# Editing a nanobody against Cas2

The target was the CRISPR-associated endoribonuclease Cas2 from Cytophagales, possibly a single domain of the full protein. Its site comprised one face of a helix, the loop after it and neighboring strands.

Target sequence: MPYFIAVYDVNQKRVGKMLKLFRRYLTWIQNSVFEGELTEAQYQRLRHEANMLMEEGDGVVIYRMREERYHERHVLGVDKGKPQRFL

Starting nanobody: QVQLVESGGGLVQAGGSLRLSCAASGSSSIFEFMGWYRQAPGKQREVVATSTEDGIAFYADSVKGRFTISRDNDKNTVDLQMNNLKPEDTADYYCRALRPIGPLGTSVYWGQGTQVTVSS

Predicted complex (target, then binder):
């Protein structure tokens, strides 16, 4: 299942809506950075919904990695986005 | 300079069909998204359909099964085939195109609109 890292830089007026959108699909890490697994259908829905919110000058970058097992995450400092408890 | 020009609007009877077309001039680059929005009198502008450069489409629930979006990247056009039209489809229809202008920026373009009127 492909793994994604998303980063956006959007006008302050749209930051709240963009955050709410990305939190429905991916895990918030910090600032405007998100990551996680998506099906192809979820990825395309996220792309379309982000497109519908974007205005002139906004930026959204989504990195797609073929396989989750090639993803490494290294945290230096406090991991503000890490969930405290899982299953 | 990019310009989007819509065509194909007009008056049609309920149950009829229309095909809208939008041509982008002033650029040979392919847009990441092209799509159609509409605004009826007294209502907010809403998405109708959007398409990626690869032709992956998204449709508003109100038009699924009746409308079909398609792109021709060689002509830099996006079309909207509207079938089984209903009076509630009456609106100004706008073409929108979006593309990156670098790693951190996006350009958004709008057409001037074409009127669709569906009479009962």

Numbering runs sequentially along each chain and follows no antibody scheme. All structures and binding outcomes here were computed, and none was measured at the bench.

At the start, the nanobody's first two binding loops, CDR1 and CDR2, faced target Gln44, Arg47, His48, Asn51 and Met52 on the helix. CDR3 reached from target Asn51 along Met54 to Asp58. A script chose the edits, all in the nanobody, and each variant was compared with the current lead, initially the starting design.

1. Thr52→Ala in CDR2 with Leu98→Phe in CDR3 was predicted to be tolerated, leaving the lead unchanged. Threonine had rested against target His48, which the smaller alanine only grazed. Phenylalanine kept leucine's contact with target Met54 and added Asn51, while nanobody Thr106 lost its packing on that methionine. Gains and losses may have cancelled.

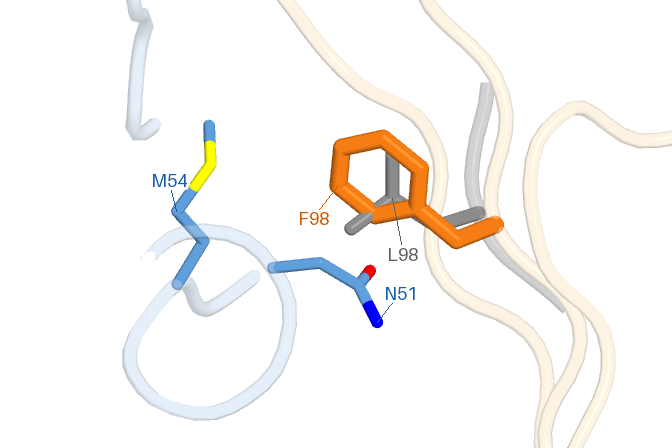
Leu98→Phe beside target Asn51 and Met54, with the old side chain gray, the new one orange and target residues blue. The close-ups each come from a single predicted structure, whose polar contacts are dashed; the text counts only contacts that most of the models share.

2. Arg96→Ser in CDR3 ranked worse and was dropped. Arginine had hydrogen-bonded to target Asn51 and to the backbone of Asn51 and Met54. The variant could not be placed reliably, but serine is probably too short to bridge these groups.

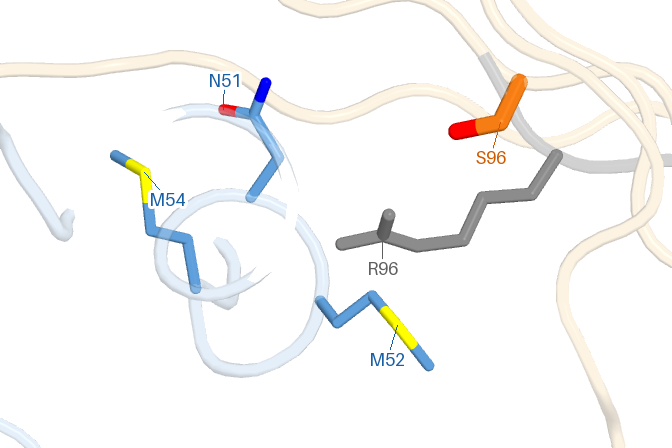
Arg96→Ser with target Asn51, Met52 and Met54.

3. Thr106→Ile in CDR3 left predicted affinity about level and was not adopted. Isoleucine lost threonine's hydrogen bond to the backbone of target Asp58 but packed against that residue as well as Met54, and nanobody Ser107 gained a bond to target Glu56. Backbone pairing with target Gly57 and Asp58 survived, which may explain the tolerance.

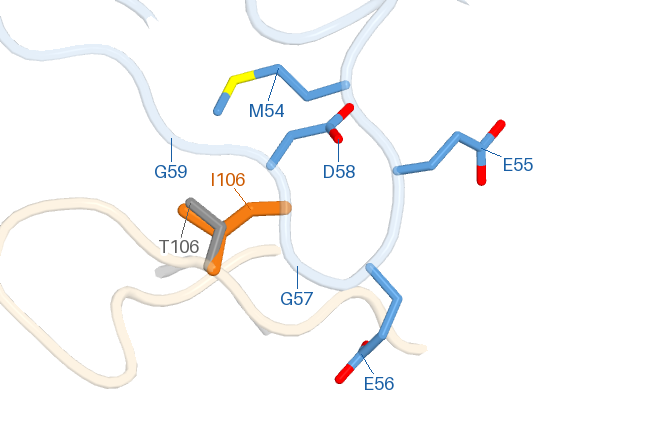
Thr106→Ile along the target segment from Met54 to Gly59.

4. With Arg96→Lys and Leu104→Ile, both in CDR3, predicted affinity fell, and the lead stayed. No dependable pose emerged. Lysine keeps the charge but lacks the broad guanidinium group suited to bonding with both target Asn51 and Met54. Leu104 had only brushed target Gly57 to Gly59, so the arginine was the likelier loss, though the edits were not separated here.

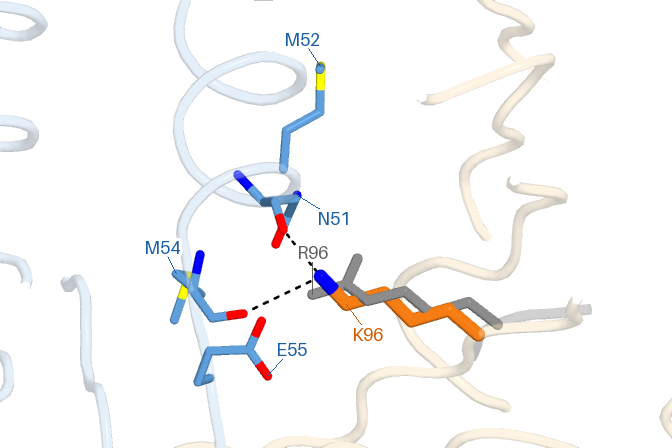
Arg96→Lys near target Asn51, Met52, Met54 and Glu55.

5. Phe58→Lys in CDR2 was predicted to be damaging and was discarded. The ring had lain against target His48 and Met52. The new binding geometry was uncertain, but a flexible, charged chain is plausibly a poor replacement for a flat surface against histidine and methionine.

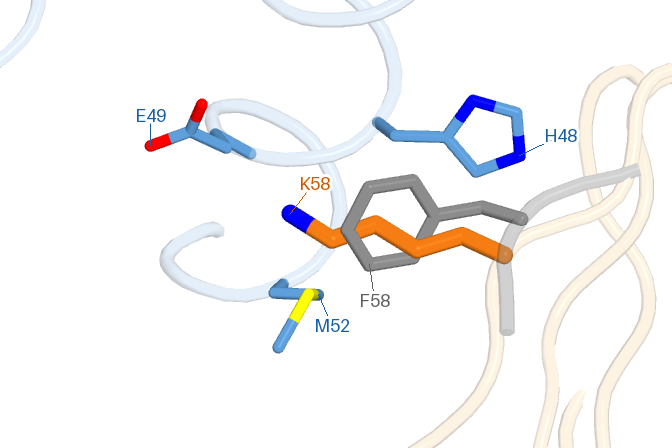
Phe58→Lys facing target His48, Glu49 and Met52.

6. Pro100→Arg in CDR3 ranked better and became the current lead. Proline had made no consistent target contact, and arginine only skimmed target Val60 and Val61. Elsewhere, nanobody Phe58 began packing against target Arg45. Removing proline may have let the loop settle differently, but the local contacts did not explain the gain.

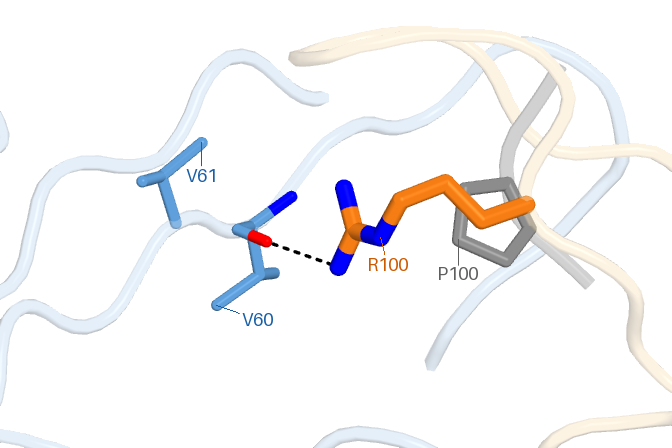
Pro100→Arg near target Val60 and Val61.

7. Thr50→Val in CDR2 with Val108→Glu in CDR3 had a strongly negative predicted effect and was rejected. The complex could not be modelled with confidence. Valine lacks the hydroxyl with which threonine had bonded to target His48. Glutamate put negative charge where valine had packed on target Glu55, next to Glu56. Either edit could have been responsible.

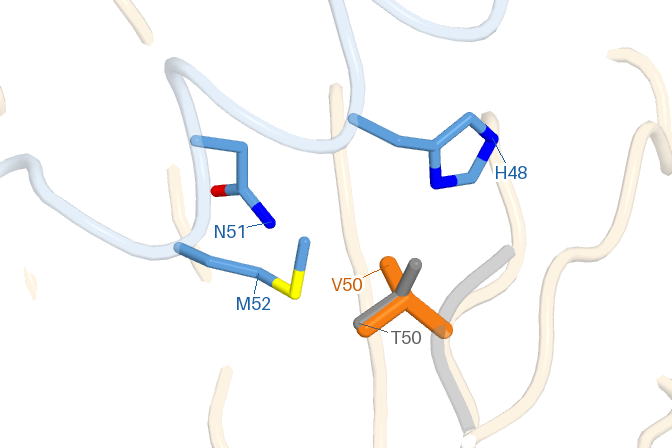
Thr50→Val laid onto the earlier design's pose, with target His48, Asn51 and Met52.

8. Ala57→Pro in CDR2 was predicted to be advantageous and was carried forward. Both residues made only glancing contact with target His48, so contacts offered no explanation. Proline restricts the backbone and might have steadied nanobody Ile56 and Phe58, which both met the target helix.

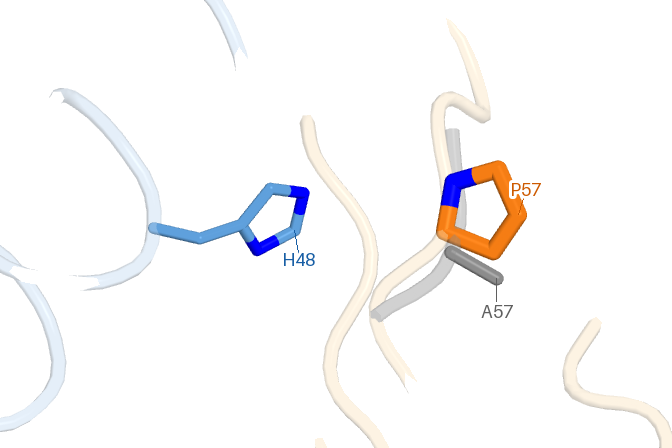
Ala57→Pro beside target His48.

9. Glu53→Asn with Pro57→Thr, both in CDR2, was expected to be a much weaker binder and was not kept. Its placement was unresolved. Neutral asparagine cannot preserve glutamate's salt bridge to target Arg47, and threonine removed the newly adopted proline near target His48. Their separate costs remained unknown.

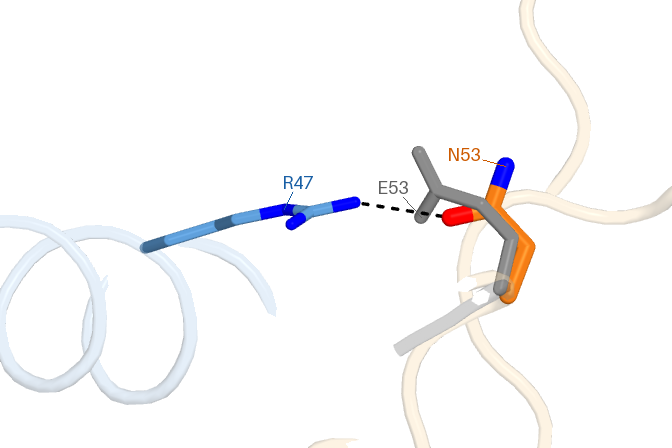
Glu53→Asn opposite target Arg47.

10. Thr50→Glu in CDR2 made predicted affinity fall sharply, so threonine stayed. Glutamate still hydrogen-bonded to target His48, and also packed against it and bonded to Asn51, but nanobody Phe58 lost contact with target Arg45. Burying a larger, charged group may have cost more than the added contacts returned.

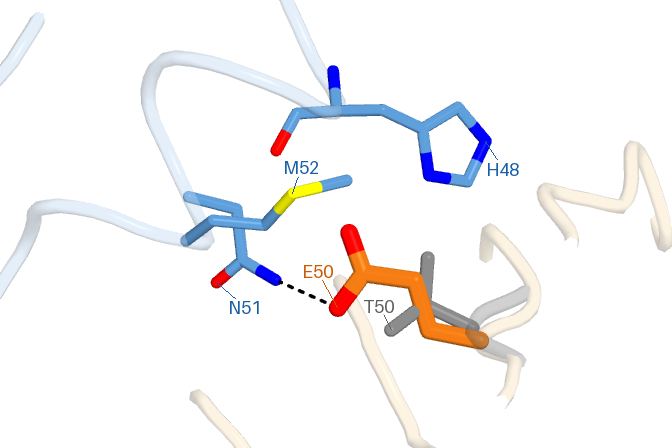
Thr50→Glu among target His48, Asn51 and Met52.

11. Thr106→Arg in CDR3 was predicted to be tolerated and did not replace the lead. Arginine kept the packing on target Met54 and exchanged the side-chain bond to the backbone of target Asp58 for one to that of Val60. As with isoleucine, pairing with target Gly57 and Asp58 persisted, suggesting that the main chain mattered most here.

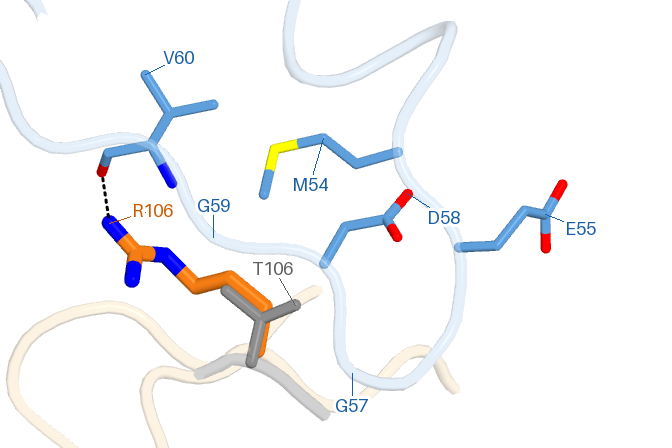
Thr106→Arg with target Met54, Glu55 and Gly57 to Val60.

12. Pro103→Gly in CDR3 ranked about the same and was set aside. Proline's faint contact with target Val61 disappeared. The position apparently contributed little, even through proline's stiffness.

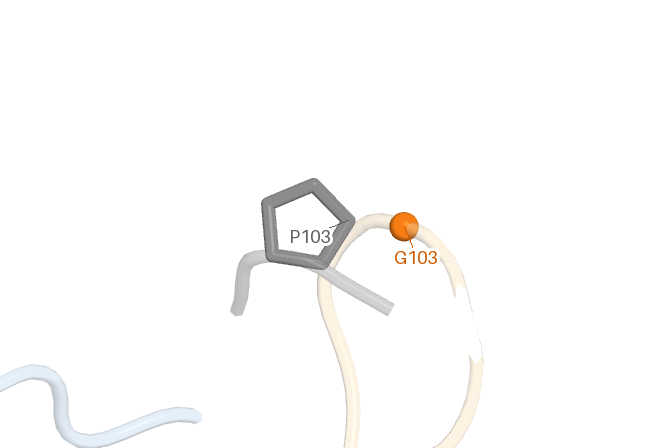
Pro103→Gly, with no target residue close enough to be drawn.

13. For Leu104→Ile alone, the predicted effect was neutral, and leucine was retained. In the current lead it packed on target Gly59 and Val61, whereas isoleucine just brushed Asp58 and Gly59. This tolerance pointed further toward Arg96→Lys as the problem in variant 4, although the lead had since changed.

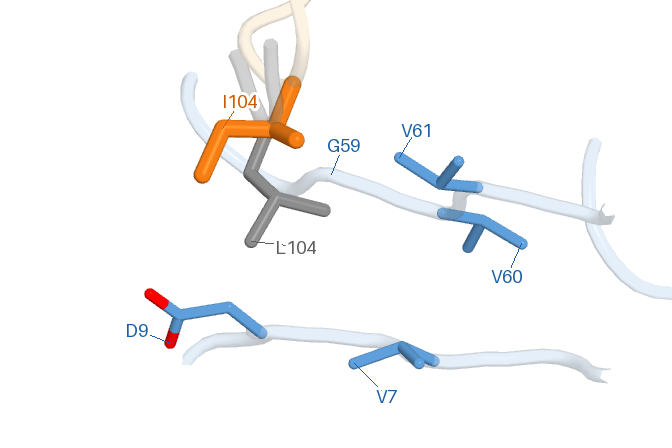
Leu104→Ile near target Val7, Asp9, Gly59, Val60 and Val61.

14. Phe33→Lys in CDR1 with Gly105→Tyr in CDR3 ranked far worse and was abandoned. No trustworthy pose was found. Phenylalanine had covered target Arg47, His48 and Asn51, and lysine would bring like charge toward that arginine. Tyrosine added bulk where glycine had skirted target Gly57 to Gly59. Neither edit could be blamed alone.

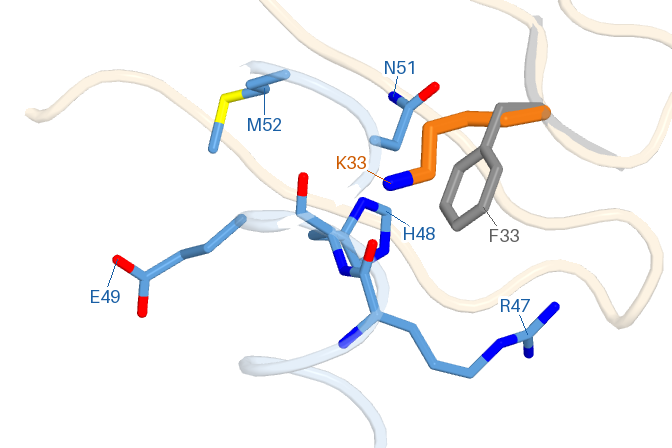
Phe33→Lys laid onto the earlier design's pose, facing target Arg47, His48, Glu49, Asn51 and Met52.

15. Leu104→Met with Thr106→Leu in CDR3 was expected to be a weaker binder and was passed over. Methionine left target Gly59, kept Val61 and reached Val7, Tyr8 and Asp9. Leucine lost threonine's side-chain hydrogen bond but packed on target Met54 and Asp58, with backbone pairing intact. Isoleucine had done much the same without penalty, so the contacts left the decline unexplained.

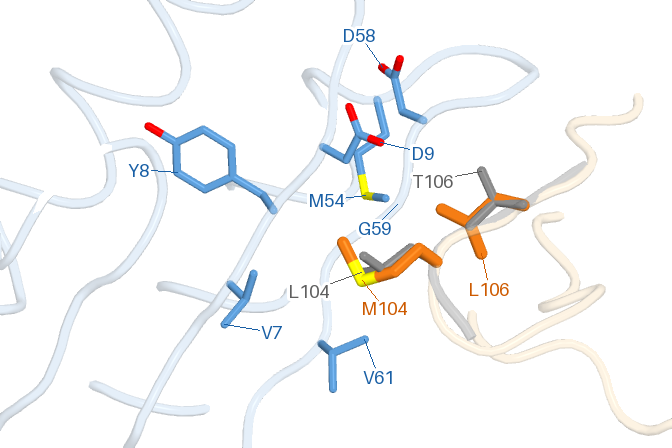
Leu104→Met and Thr106→Leu with target Val7 to Asp9, Met54, Asp58, Gly59 and Val61.

16. Phe33→Tyr in CDR1 with Ile56→Thr in CDR2 was predicted to be severely damaging, and the lead held. The binding mode was uncertain. Tyrosine's hydroxyl may have crowded the contact with target Arg47, His48 and Asn51, or threonine may have offered too little surface where isoleucine had packed on target Gln44.

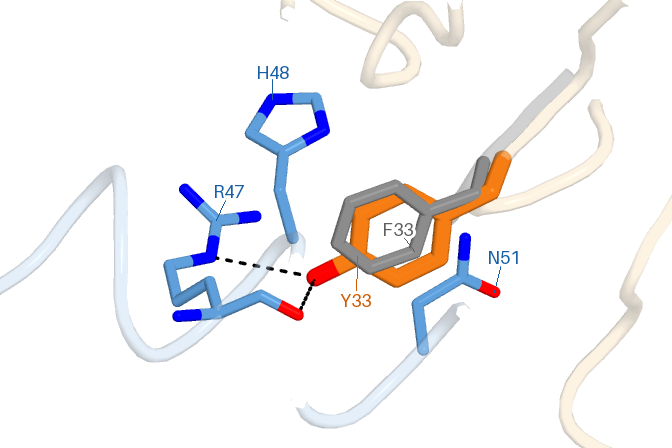
Phe33→Tyr against target Arg47, His48 and Asn51.

17. With Phe58→Tyr in CDR2 and Gly105→Arg in CDR3, predicted affinity rose, and this variant became the current lead. Tyrosine preserved the ring's packing on target Arg45, His48 and Met52. Arginine packed on target Gly57, which glycine had only grazed, and nanobody Leu104 gained target Val7, Tyr8 and Asp9. Positive charge may suit this acidic target loop, but the credit could not be divided between the edits.

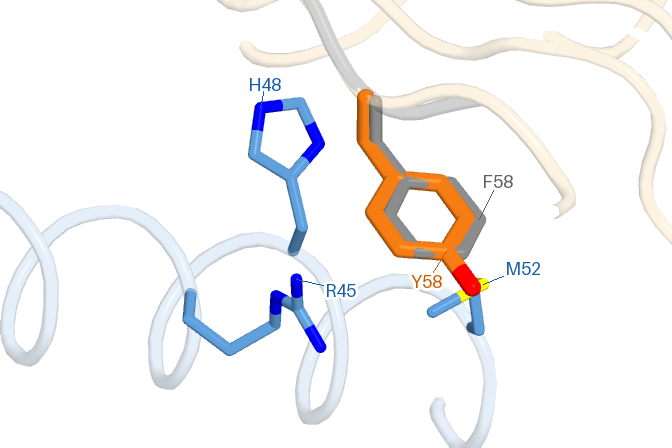
Phe58→Tyr with target Arg45, His48 and Met52.

18. Leu98→Met in CDR3 made little predicted difference and was not taken up. Methionine kept target Met54 and added Asn51, as phenylalanine had, while nanobody Val108 gained packing on target Glu56. The position seemed to accept different large nonpolar side chains.

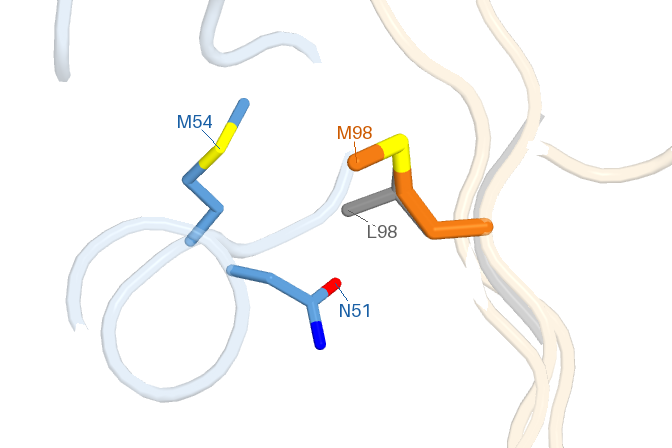
Leu98→Met beside target Asn51 and Met54.

19. Leu98→Ile with Val108→Leu in CDR3 ranked worse and was dropped. Isoleucine, which branches nearer the backbone, largely lost the packing on target Met54. Leucine kept valine's contacts with target Glu55 and Glu56. Nanobody Arg100 gained a bond to the backbone of target Val60, while nanobody Ser107 lost its bond to target Glu56. Either lost contact could have contributed.

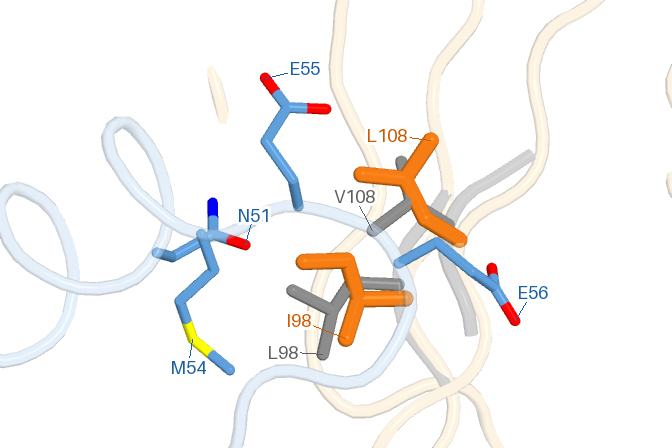
Val108→Leu and Leu98→Ile with target Asn51, Met54, Glu55 and Glu56.

The best design overall was variant 17, carrying Ala57→Pro, Phe58→Tyr, Pro100→Arg and Gly105→Arg. It ranked far better than the start, and its interface was predicted with confidence.

Final nanobody: QVQLVESGGGLVQAGGSLRLSCAASGSSSIFEFMGWYRQAPGKQREVVATSTEDGIPYYADSVKGRFTISRDNDKNTVDLQMNNLKPEDTADYYCRALRRIGPLRTSVYWGQGTQVTVSS

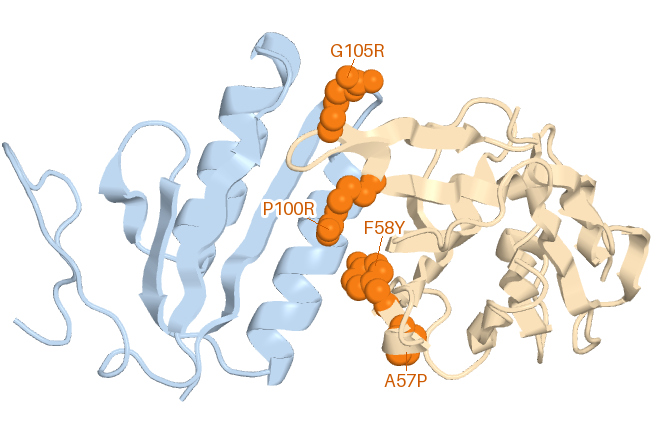
The final complex, with the target pale blue, the nanobody pale orange and side chains that differ from the start as orange spheres.

Against the target helix, the predictions favored an aromatic ring at nanobody position 58 over target His48 and Met52, and a small hydroxyl-bearing residue, Thr50, bonded to His48. They favored proline at 57. Nanobody Phe33 and Ile56 completed this face and appeared worth keeping, although they were edited only in pairs. The starting salt bridges to target Arg47 were absent from the final model, leaving their value uncertain.

Along the target loop and strands, the predictions favored nanobody Arg96 bonded to target Asn51 and Met54, leucine or methionine at 98 against Met54, and backbone pairing from position 106 to target Gly57 and Asp58. Nanobody Leu104 and Val108 supplied flanking packing, and Ser107 bonded to target Glu56. Arginine was favored at 100 and, together with Tyr58, at 105, while 103 and the side chain at 106 allowed some freedom.

The predictions argued against shortening Arg96, replacing the ring at 58 with lysine, or putting glutamate at 50. With less certainty, they also disfavored positive charge facing target Arg47 and negative charge beside target Glu55 and Glu56.